Side-chain edits in a minibinder against a DUF2249 protein

The target was a DUF2249 domain-containing protein from Rhodopseudomonas.

Target sequence: MLLGMKQQQLVPSIDVRTLPRSSRHPTVFSLFDQLAPGHSLELLSDHDPRPLRYLFDVRRTASFHWDYLQAGSTVWRVRIRKLAGASDSAAAAG

Starting minibinder sequence: RRKIRRKMRKMSRNMGKKYGKKAGRELKRLLKRLMKEEEERGSEDDDAMYERILHRAYVFLYEKYGVDDEDFYSLQQ

Predicted starting complex, target first:
């Protein structure tokens, strides 16, 4: 995909502040779904993205691991890893 | 417990103001149901209980009304 975010490292990073609000959640899920098992993405946000985690808990149940790498007042960085053996049954039902 | 109910009423009022009276009533009804479920569960940790309620409320709000992260935080103010 030509997102302009193809990187030199194995962990793609997305700054959701650069996206329209209506595209933020769909973009993160799209990137997550493109991950190979065991791989991660990082997101950067200007607020606690805990609501997005709530969606992951429902849509990708037991298929991800969520790590707060930075939990600052104005800068939040989270790593989301796709777990091995997860085929995202919620996405298949979709 | 009383603090949680006050937060829930505030969120429902804000929902009604921003998304219409029907939406506010739906959220109020949902929050009451979720609170009842937590009471039946025997929850003793109010913070954990409120987080579970917020989780389920957000999924509903996002899916039905398009409430995103920023809107959700705003409803709580």
């Amino acid at each position: 995909m030509l997102l302009g975010m193809k990187q030199q490292q194995l962990v793609p990073s997305i700054d959701v502040r650069t996206l329209p609000r209506s595209s933020r959640h769909p973009t993160v899920f799209s990137l997550f779904d493109q991950l190979a098992p065991g791989h991660s993405l990082e997101l950067l946000s200007d607020h606690d993205p805990r609501p997005l985690r709530y969606l992951f808990d429902v849509r990708r149940t037991a298929s991800f691991h969520w790590d707060y790498l930075q939990a600052g007042s104005t800068v939040w960085r989270v790593r989301i890893r796709k777990l091995a053996g997860a085929s995202d049954s919620a996405a298949a039902a979709g | 417990r009383r603090k949680i109910r006050r937060k829930m009423r505030k969120m429902s009022r804000n929902m009604g103001k921003k998304y219409g009276k029907k939406a506010g009533r739906e959220l109020k009804r949902l929050l009451k149901r979720l609170m009842k479920e937590e009471e039946e569960r025997g929850s003793e940790d109010d913070d954990a209980m409120y987080e579970r309620i917020l989780h389920r409320a957000y999924v509903f709000l996002y899916e039905k009304y398009g409430v995103d992260d920023e809107d959700f935080y705003s409803l709580q103010q």

All structures and binding outcomes here were predicted by computation, and none was measured.

The first variant combined E51G, D68P, D69N and D71N, and the calculation strongly disfavored it relative to the starting design, its parent. In the parent, binder Glu51 formed a salt bridge with target Arg50, binder Asp68 and Asp71 paired with target Arg21, and binder Asp69 hydrogen-bonded to target His25 and His47. The variant could not be placed reliably on the target. Removing four negative charges, three of them beside arginines, was a plausible cause, though no edit was isolated.

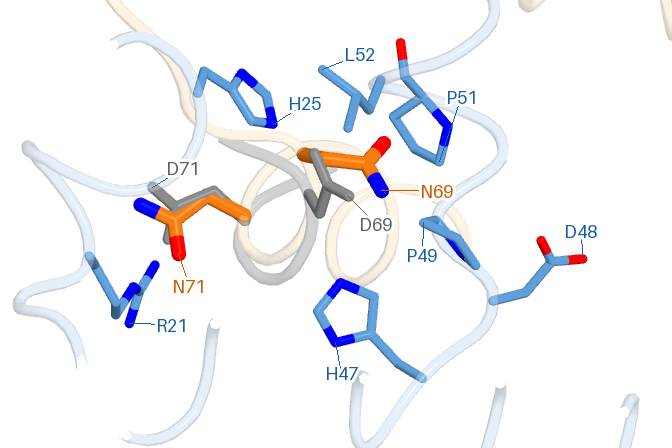
D69N and D71N overlaid on the parent's pose, with old side chains gray, new ones orange, and target residues including Arg21, His25 and His47 blue. Throughout, dashed lines are the polar contacts of just the one model drawn; the text goes by what most predictions agree on, which may be fewer bonds.

V59Y, in binder helix 3, was disfavored. The valine had rested against target Tyr54 and Val58. The tyrosine kept Val58 but traded Tyr54 for target Leu55, while binder Phe72 picked up Tyr54. The large ring may have fitted this helical surface less well than a compact aliphatic group.

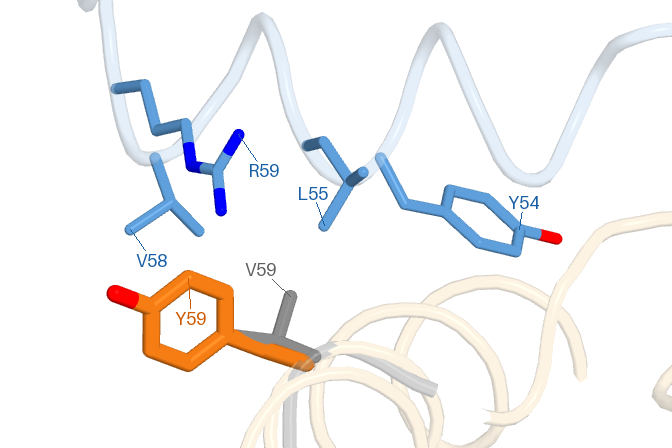
V59Y with target Tyr54, Leu55, Val58 and Arg59.

The calculation disfavored L54F. Binder Leu54 had packed against target Tyr54, whereas the phenylalanine only grazed it. Two aromatic rings need a suitable geometry to pack together, and the more flexible leucine probably followed this surface better.

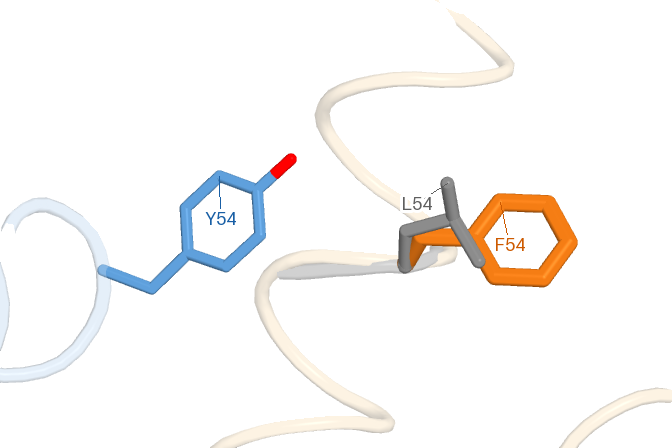
L54F with target Tyr54.

Together, V59I, Y62F, D68R and E70R were heavily disfavored, and no dependable complex emerged. Binder Asp68 had paired with target Arg21, and binder Glu70 with Arg21 and Arg24, so the new arginines probably replaced attraction with repulsion. The two conservative edits, at positions facing target Val58 and Leu55, could not be judged separately.

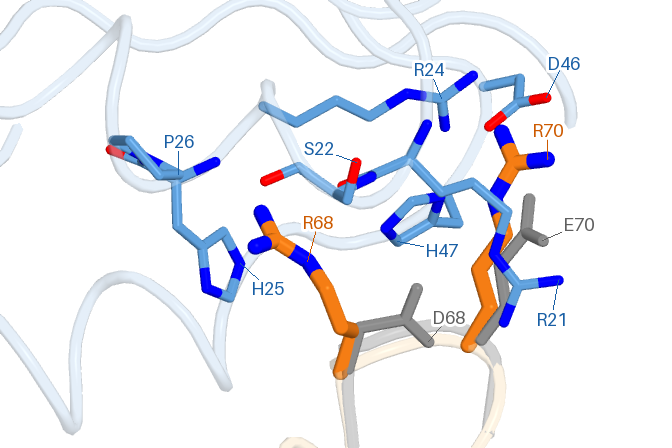
E70R and D68R overlaid on the parent's pose, near target Arg21, Arg24 and Asp46.

A variant with Y62E, D69E, E70S and F72Y was disfavored by a wide margin. Its pose was too uncertain to interpret. It put a charge where binder Tyr62 had covered target His25 and Leu55, lengthened the acid beside target His47, removed the carboxylate facing target Arg21 and Arg24, and added a hydroxyl to the ring on target Pro51. Any of these could have contributed.

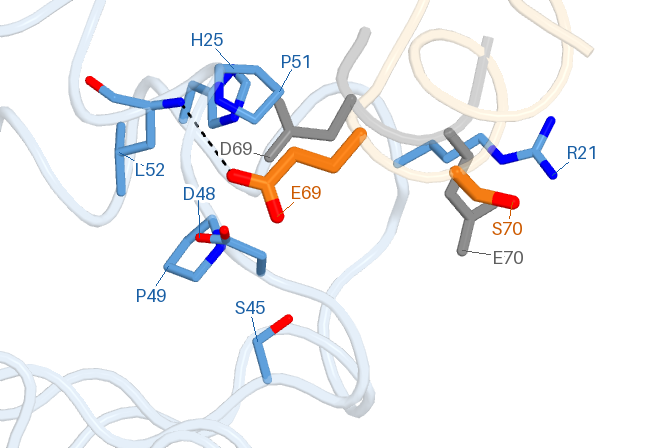
D69E and E70S with target residues including Arg21, His25 and Pro51.

H55Q, in helix 3, was strongly favored by the calculation and became the new parent. The binder's histidine had packed against target Tyr54 and Asp57 and hydrogen-bonded to the Tyr54 backbone. The glutamine retained only the Tyr54 packing, so the contacts did not explain the gain. A flexible amide may simply have been easier to accommodate than a ring.

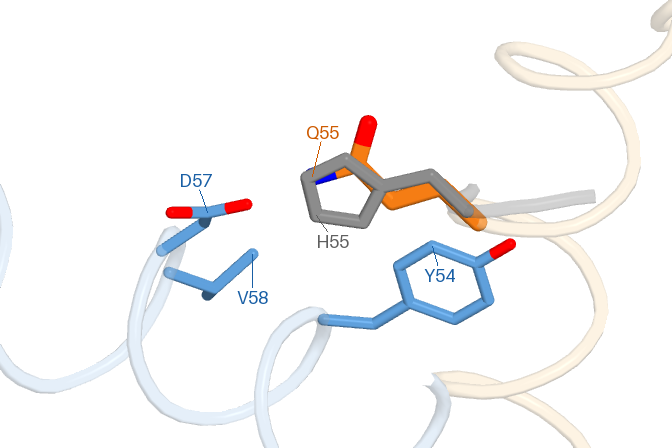
H55Q with target Tyr54, Asp57 and Val58.

R2K, R41L, E44D and Q55H were strongly disfavored as a set. Binder positions 2, 41 and 44 made no lasting contact with the target before or after. The restored histidine regained its bond to the backbone of target Tyr54 and its packing on Asp57. Since histidine had already fared much worse than glutamine in a single-edit comparison, this reversal was the likeliest cause.

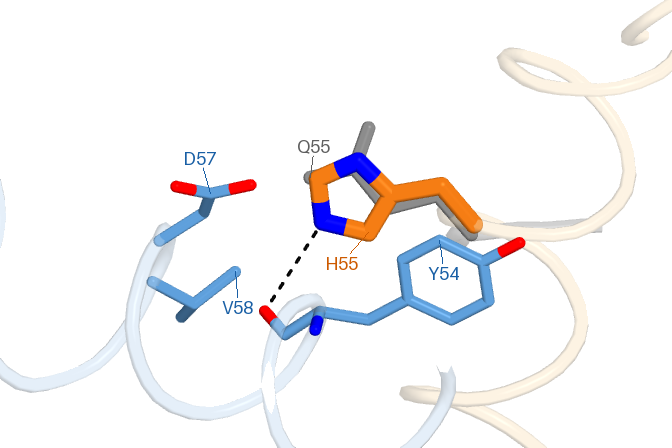
Q55H beside target Tyr54, Asp57 and Val58.

The calculation heavily disfavored E51D, Q55V, E70M and D71N, finding no trustworthy pose. These edits shortened the acid that reached target Arg50, replaced the glutamine on target Tyr54, and neutralized two partners of target Arg21. Weaker charge pairing could have mattered, as could losing Gln55.

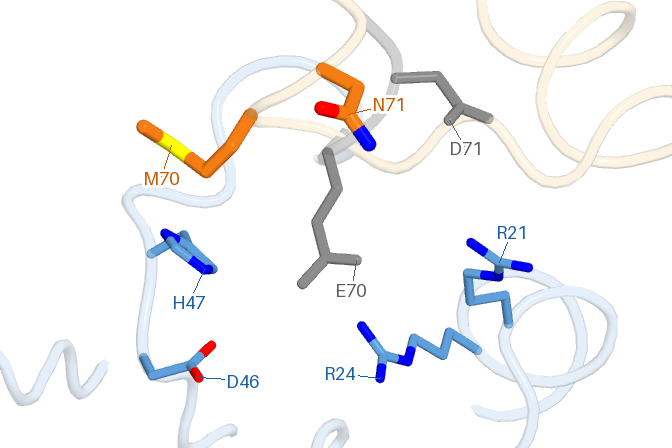
E70M and D71N with target Arg21, Arg24, Asp46 and His47.

With R41Q, G42E, E44G and Q55H, the design was strongly disfavored. The first three edits lay at the end of binder helix 2 and in the following loop, without steady target contacts. His55 again recovered its contacts with target Tyr54 and Asp57. An extra hydrogen bond in a model evidently did not guarantee better predicted binding.

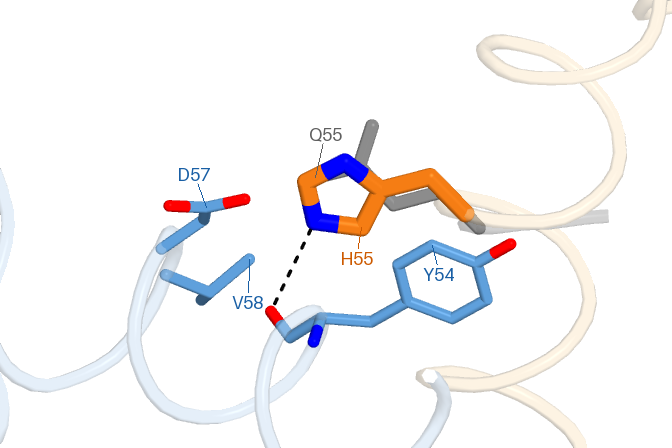
Q55H near target Tyr54, Asp57 and Val58.

The combination R2K, E44I, D69E and S74A was favored, and all four edits passed into the new parent. Only position 69, in binder helix 4, contacted the target consistently. Its aspartate had hydrogen-bonded to target His25 and His47 and packed against His47 and Pro51. The glutamate gave up the His25 bond but kept the one to His47, reached the backbone of target Leu52, and packed against His25, His47, Pro49 and Pro51. One more methylene plausibly let the acid nestle between the target's loop and helices, although the other edits may have shared in the gain.

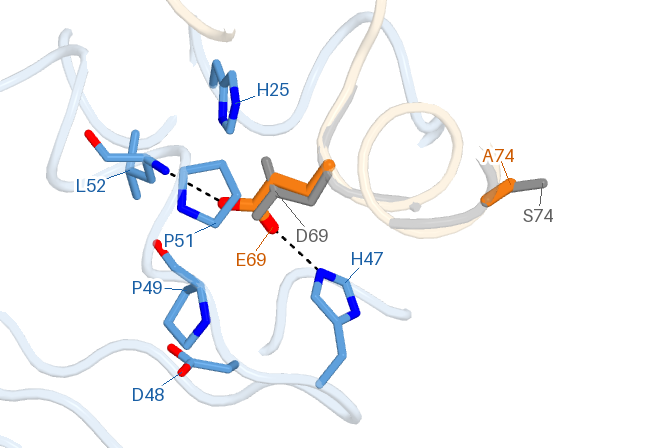
D69E and S74A with target residues including His25, His47, Pro49, Pro51 and Leu52.

V59I was neither favored nor disfavored, so valine stayed. In this parent, binder Val59 touched target Leu55 and Val58, while the isoleucine touched only Val58. The site appeared to accept either branched aliphatic residue more readily than it had accepted tyrosine.

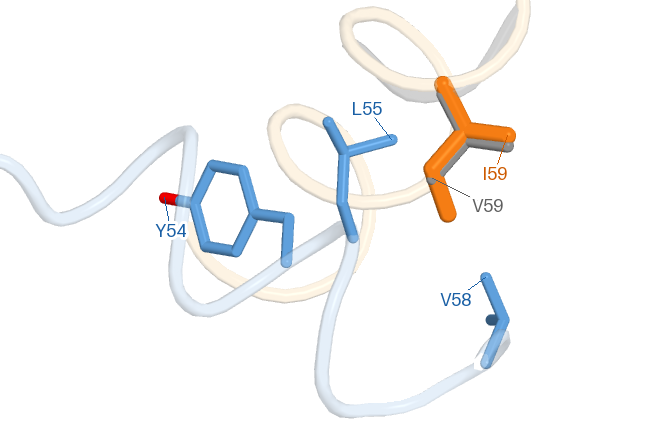
V59I with target Tyr54, Leu55 and Val58.

Y58V was sharply disfavored by the calculation. Binder Tyr58, in helix 3, had lain against target Pro51, Tyr54 and Leu55 and hydrogen-bonded to target His25. Valine kept the three nonpolar neighbors but lost that bond. Binder Glu69 also changed partners, bonding to His25 and leaving target His47. The tyrosine thus seemed to fill the site with its ring while its hydroxyl helped organize the polar contacts nearby.

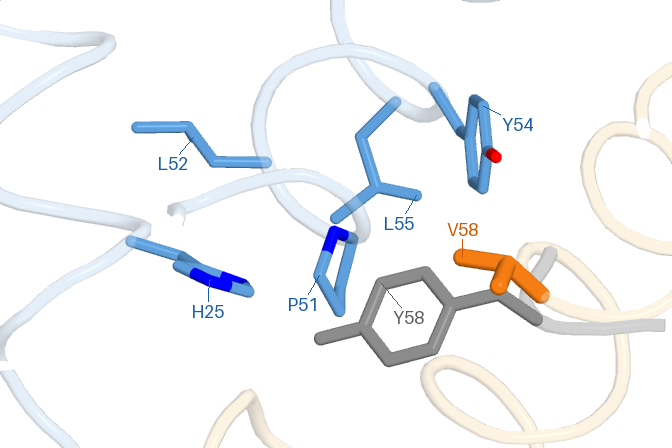
Y58V with target His25, Pro51, Leu52, Tyr54 and Leu55.

Y58M, V59I, E69R and D71S together were strongly disfavored and left the binding pose unresolved. The binder lost the tyrosine that bonded to target His25 and an acid that paired with target Arg21. Arginine at binder position 69 also could not accept hydrogen bonds as the carboxylate had. V59I, neutral on its own, was the least likely cause.

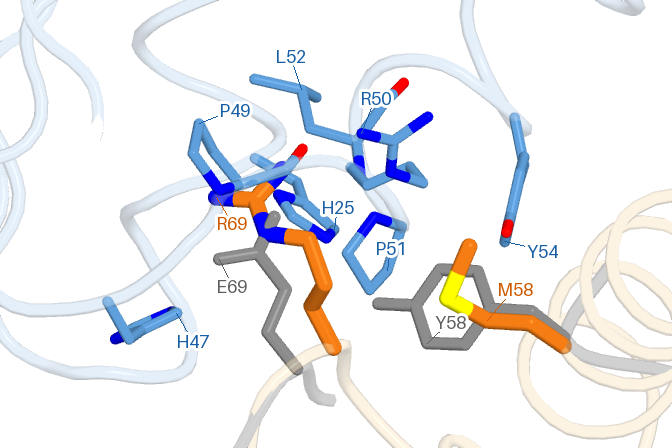
E69R and Y58M overlaid on the parent's pose, near target His25, His47, Pro51 and Tyr54.

The calculation disfavored E51P, E63Y, E69L and E70K by a large margin, with no credible complex. Binder Glu63 had only brushed target Arg59, but the other three glutamates had engaged target Arg50, His47 and Arg21, respectively. Beyond those losses, proline could have distorted helix 3, and lysine would have faced a like charge.

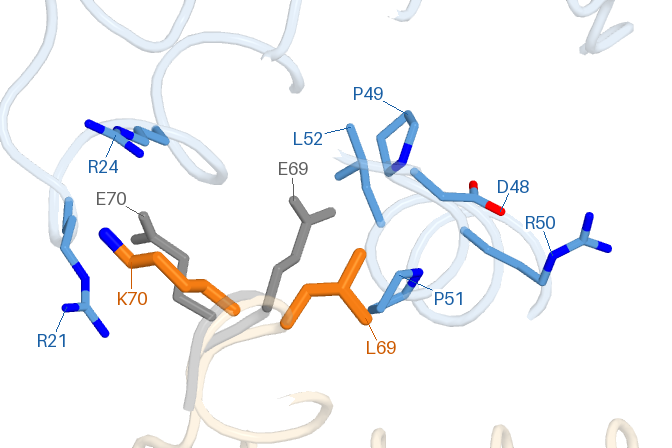
E69L and E70K overlaid on the parent's pose, near target Arg21, Arg24, Pro51 and Leu52.

Y73T, in helix 4, was disfavored. Binder Tyr73 had covered target His47, Asp48 and Pro51 and hydrogen-bonded to the Asp48 backbone. The threonine made no persistent contact. It still had a hydroxyl, but was apparently too short to reach the target's loop.

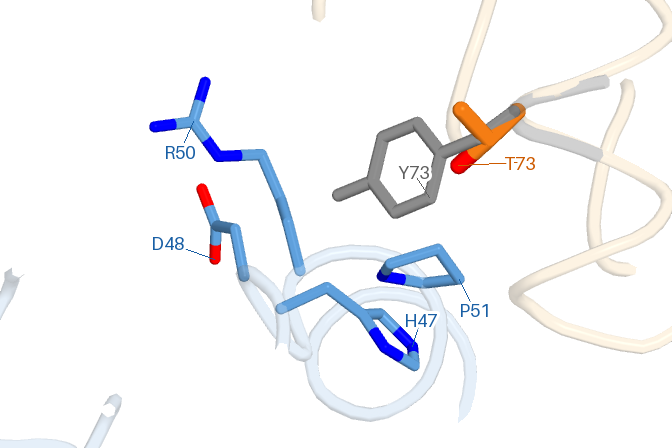
Y73T with target His47, Asp48, Arg50 and Pro51.

A variant carrying S43E, I44G, Q55H and E69D was heavily disfavored. The two loop positions stayed clear of the target. Binder Gln55 had hydrogen-bonded to target Asp57 in this parent, and histidine exchanged that bond for one to the backbone of target Tyr54. Binder Asp69 bonded to target His25 and His47 but missed Pro49 and Leu52, while binder Tyr58 lost its His25 bond. Both reversals were plausible contributors.

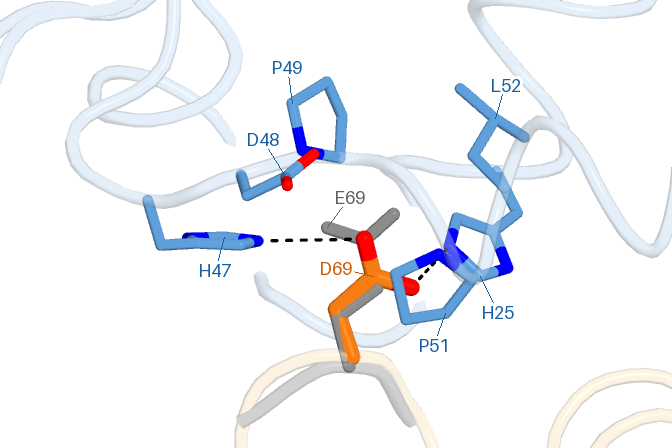
E69D with target residues including His25, His47, Pro49 and Leu52.

Y62D, E69D, E70F and D71E were jointly disfavored by the calculation. Binder Asp62 gained a salt bridge to target Arg59 but gave up the tyrosine's packing on His25 and Leu55. Binder Phe70 lay against target Arg21, Arg24 and His47, yet positions 70 and 71 both lost their salt bridges to Arg21. Binder Asp69 again fell short of target Leu52, and the hydrogen bonds from binder Gln55 and Tyr58 disappeared. The new contacts apparently did not repay these losses.

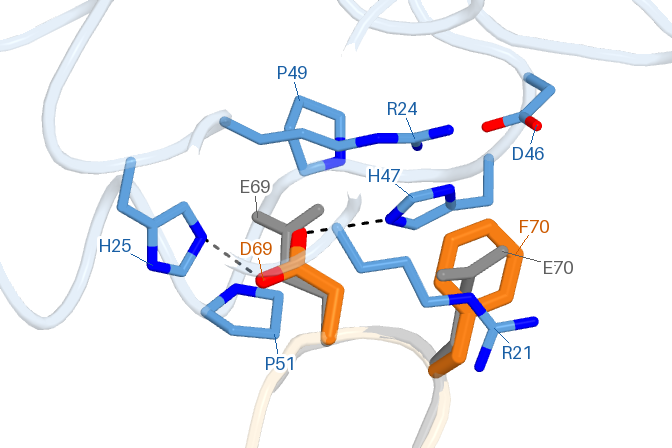
E69D and E70F with target residues including Arg21, Arg24, His25 and His47.

The calculation strongly disfavored Y62W, E69F, D71E and Y73S, and no reliable pose was found. The edits enlarged the ring on target Leu55, put a nonpolar ring at the hydrogen-bonding site by target His47 and Leu52, lengthened a partner of target Arg21, and removed the tyrosine on the target's loop. Crowding and lost hydrogen bonds were both possible explanations.

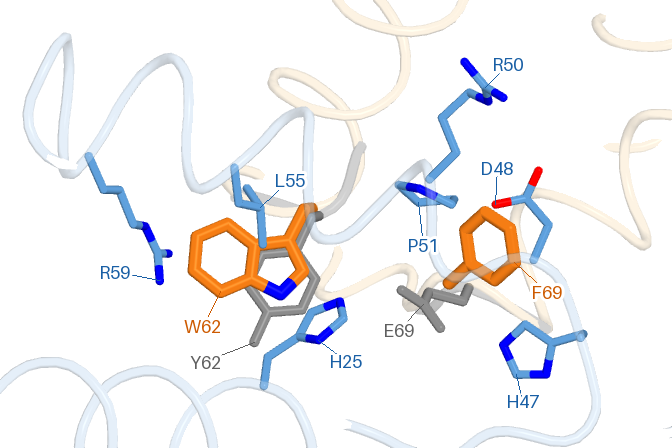
E69F and Y62W overlaid on the parent's pose, near target His25, His47, Pro51 and Leu55.

R25K, M49L, E69D and Y73L were disfavored by a wide margin. Binder positions 25 and 49 had no stable target contact in either form. Binder Asp69 bonded to target His25 in place of His47 and the Leu52 backbone. Binder Leu73 still packed on target His47 and Pro51 but lost Asp48 and its backbone bond. As with Y73T, the result suggested that this loop suited a long side chain with a polar tip, though the effects could not be separated here.

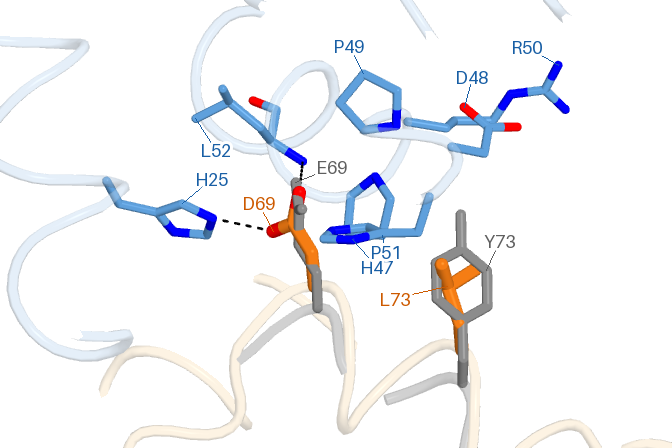
E69D and Y73L with target residues including His25, His47, Asp48, Pro51 and Leu52.

The best design overall carried R2K, E44I, H55Q, D69E and S74A. The calculation strongly favored it over the start, and its interface was predicted with confidence.

Final sequence: RKKIRRKMRKMSRNMGKKYGKKAGRELKRLLKRLMKEEEERGSIDDDAMYERILQRAYVFLYEKYGVDEEDFYALQQ

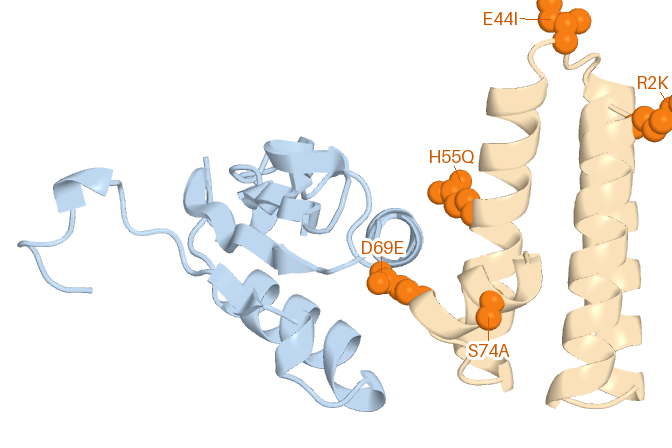
The final complex, with the target pale blue, the binder pale orange, and side chains that differ from the start as orange spheres.

Against this target, the predictions favored a binder whose helix 3 covered the patch formed by target Pro51, Tyr54, Leu55 and Val58. Single edits supported leucine over phenylalanine at binder position 54, glutamine over histidine at 55, tyrosine over valine at 58, and valine or isoleucine over tyrosine at 59. They also supported tyrosine at 73, where it reached the backbone of target Asp48. Binder Tyr62 and Phe72 completed the modelled packing but were never tested alone.

Around that patch, the predictions favored acids, on evidence from combined edits only. Binder Glu51 faced target Arg50, binder Asp68, Glu70 and Asp71 surrounded target Arg21, and binder Glu69 reached target His47 and the Leu52 backbone. The choices to avoid, by these predictions, were neutralizing or reversing several of those charges, shrinking the tyrosines at 58 and 73, placing aromatic rings at 54 or 59, and restoring histidine at 55.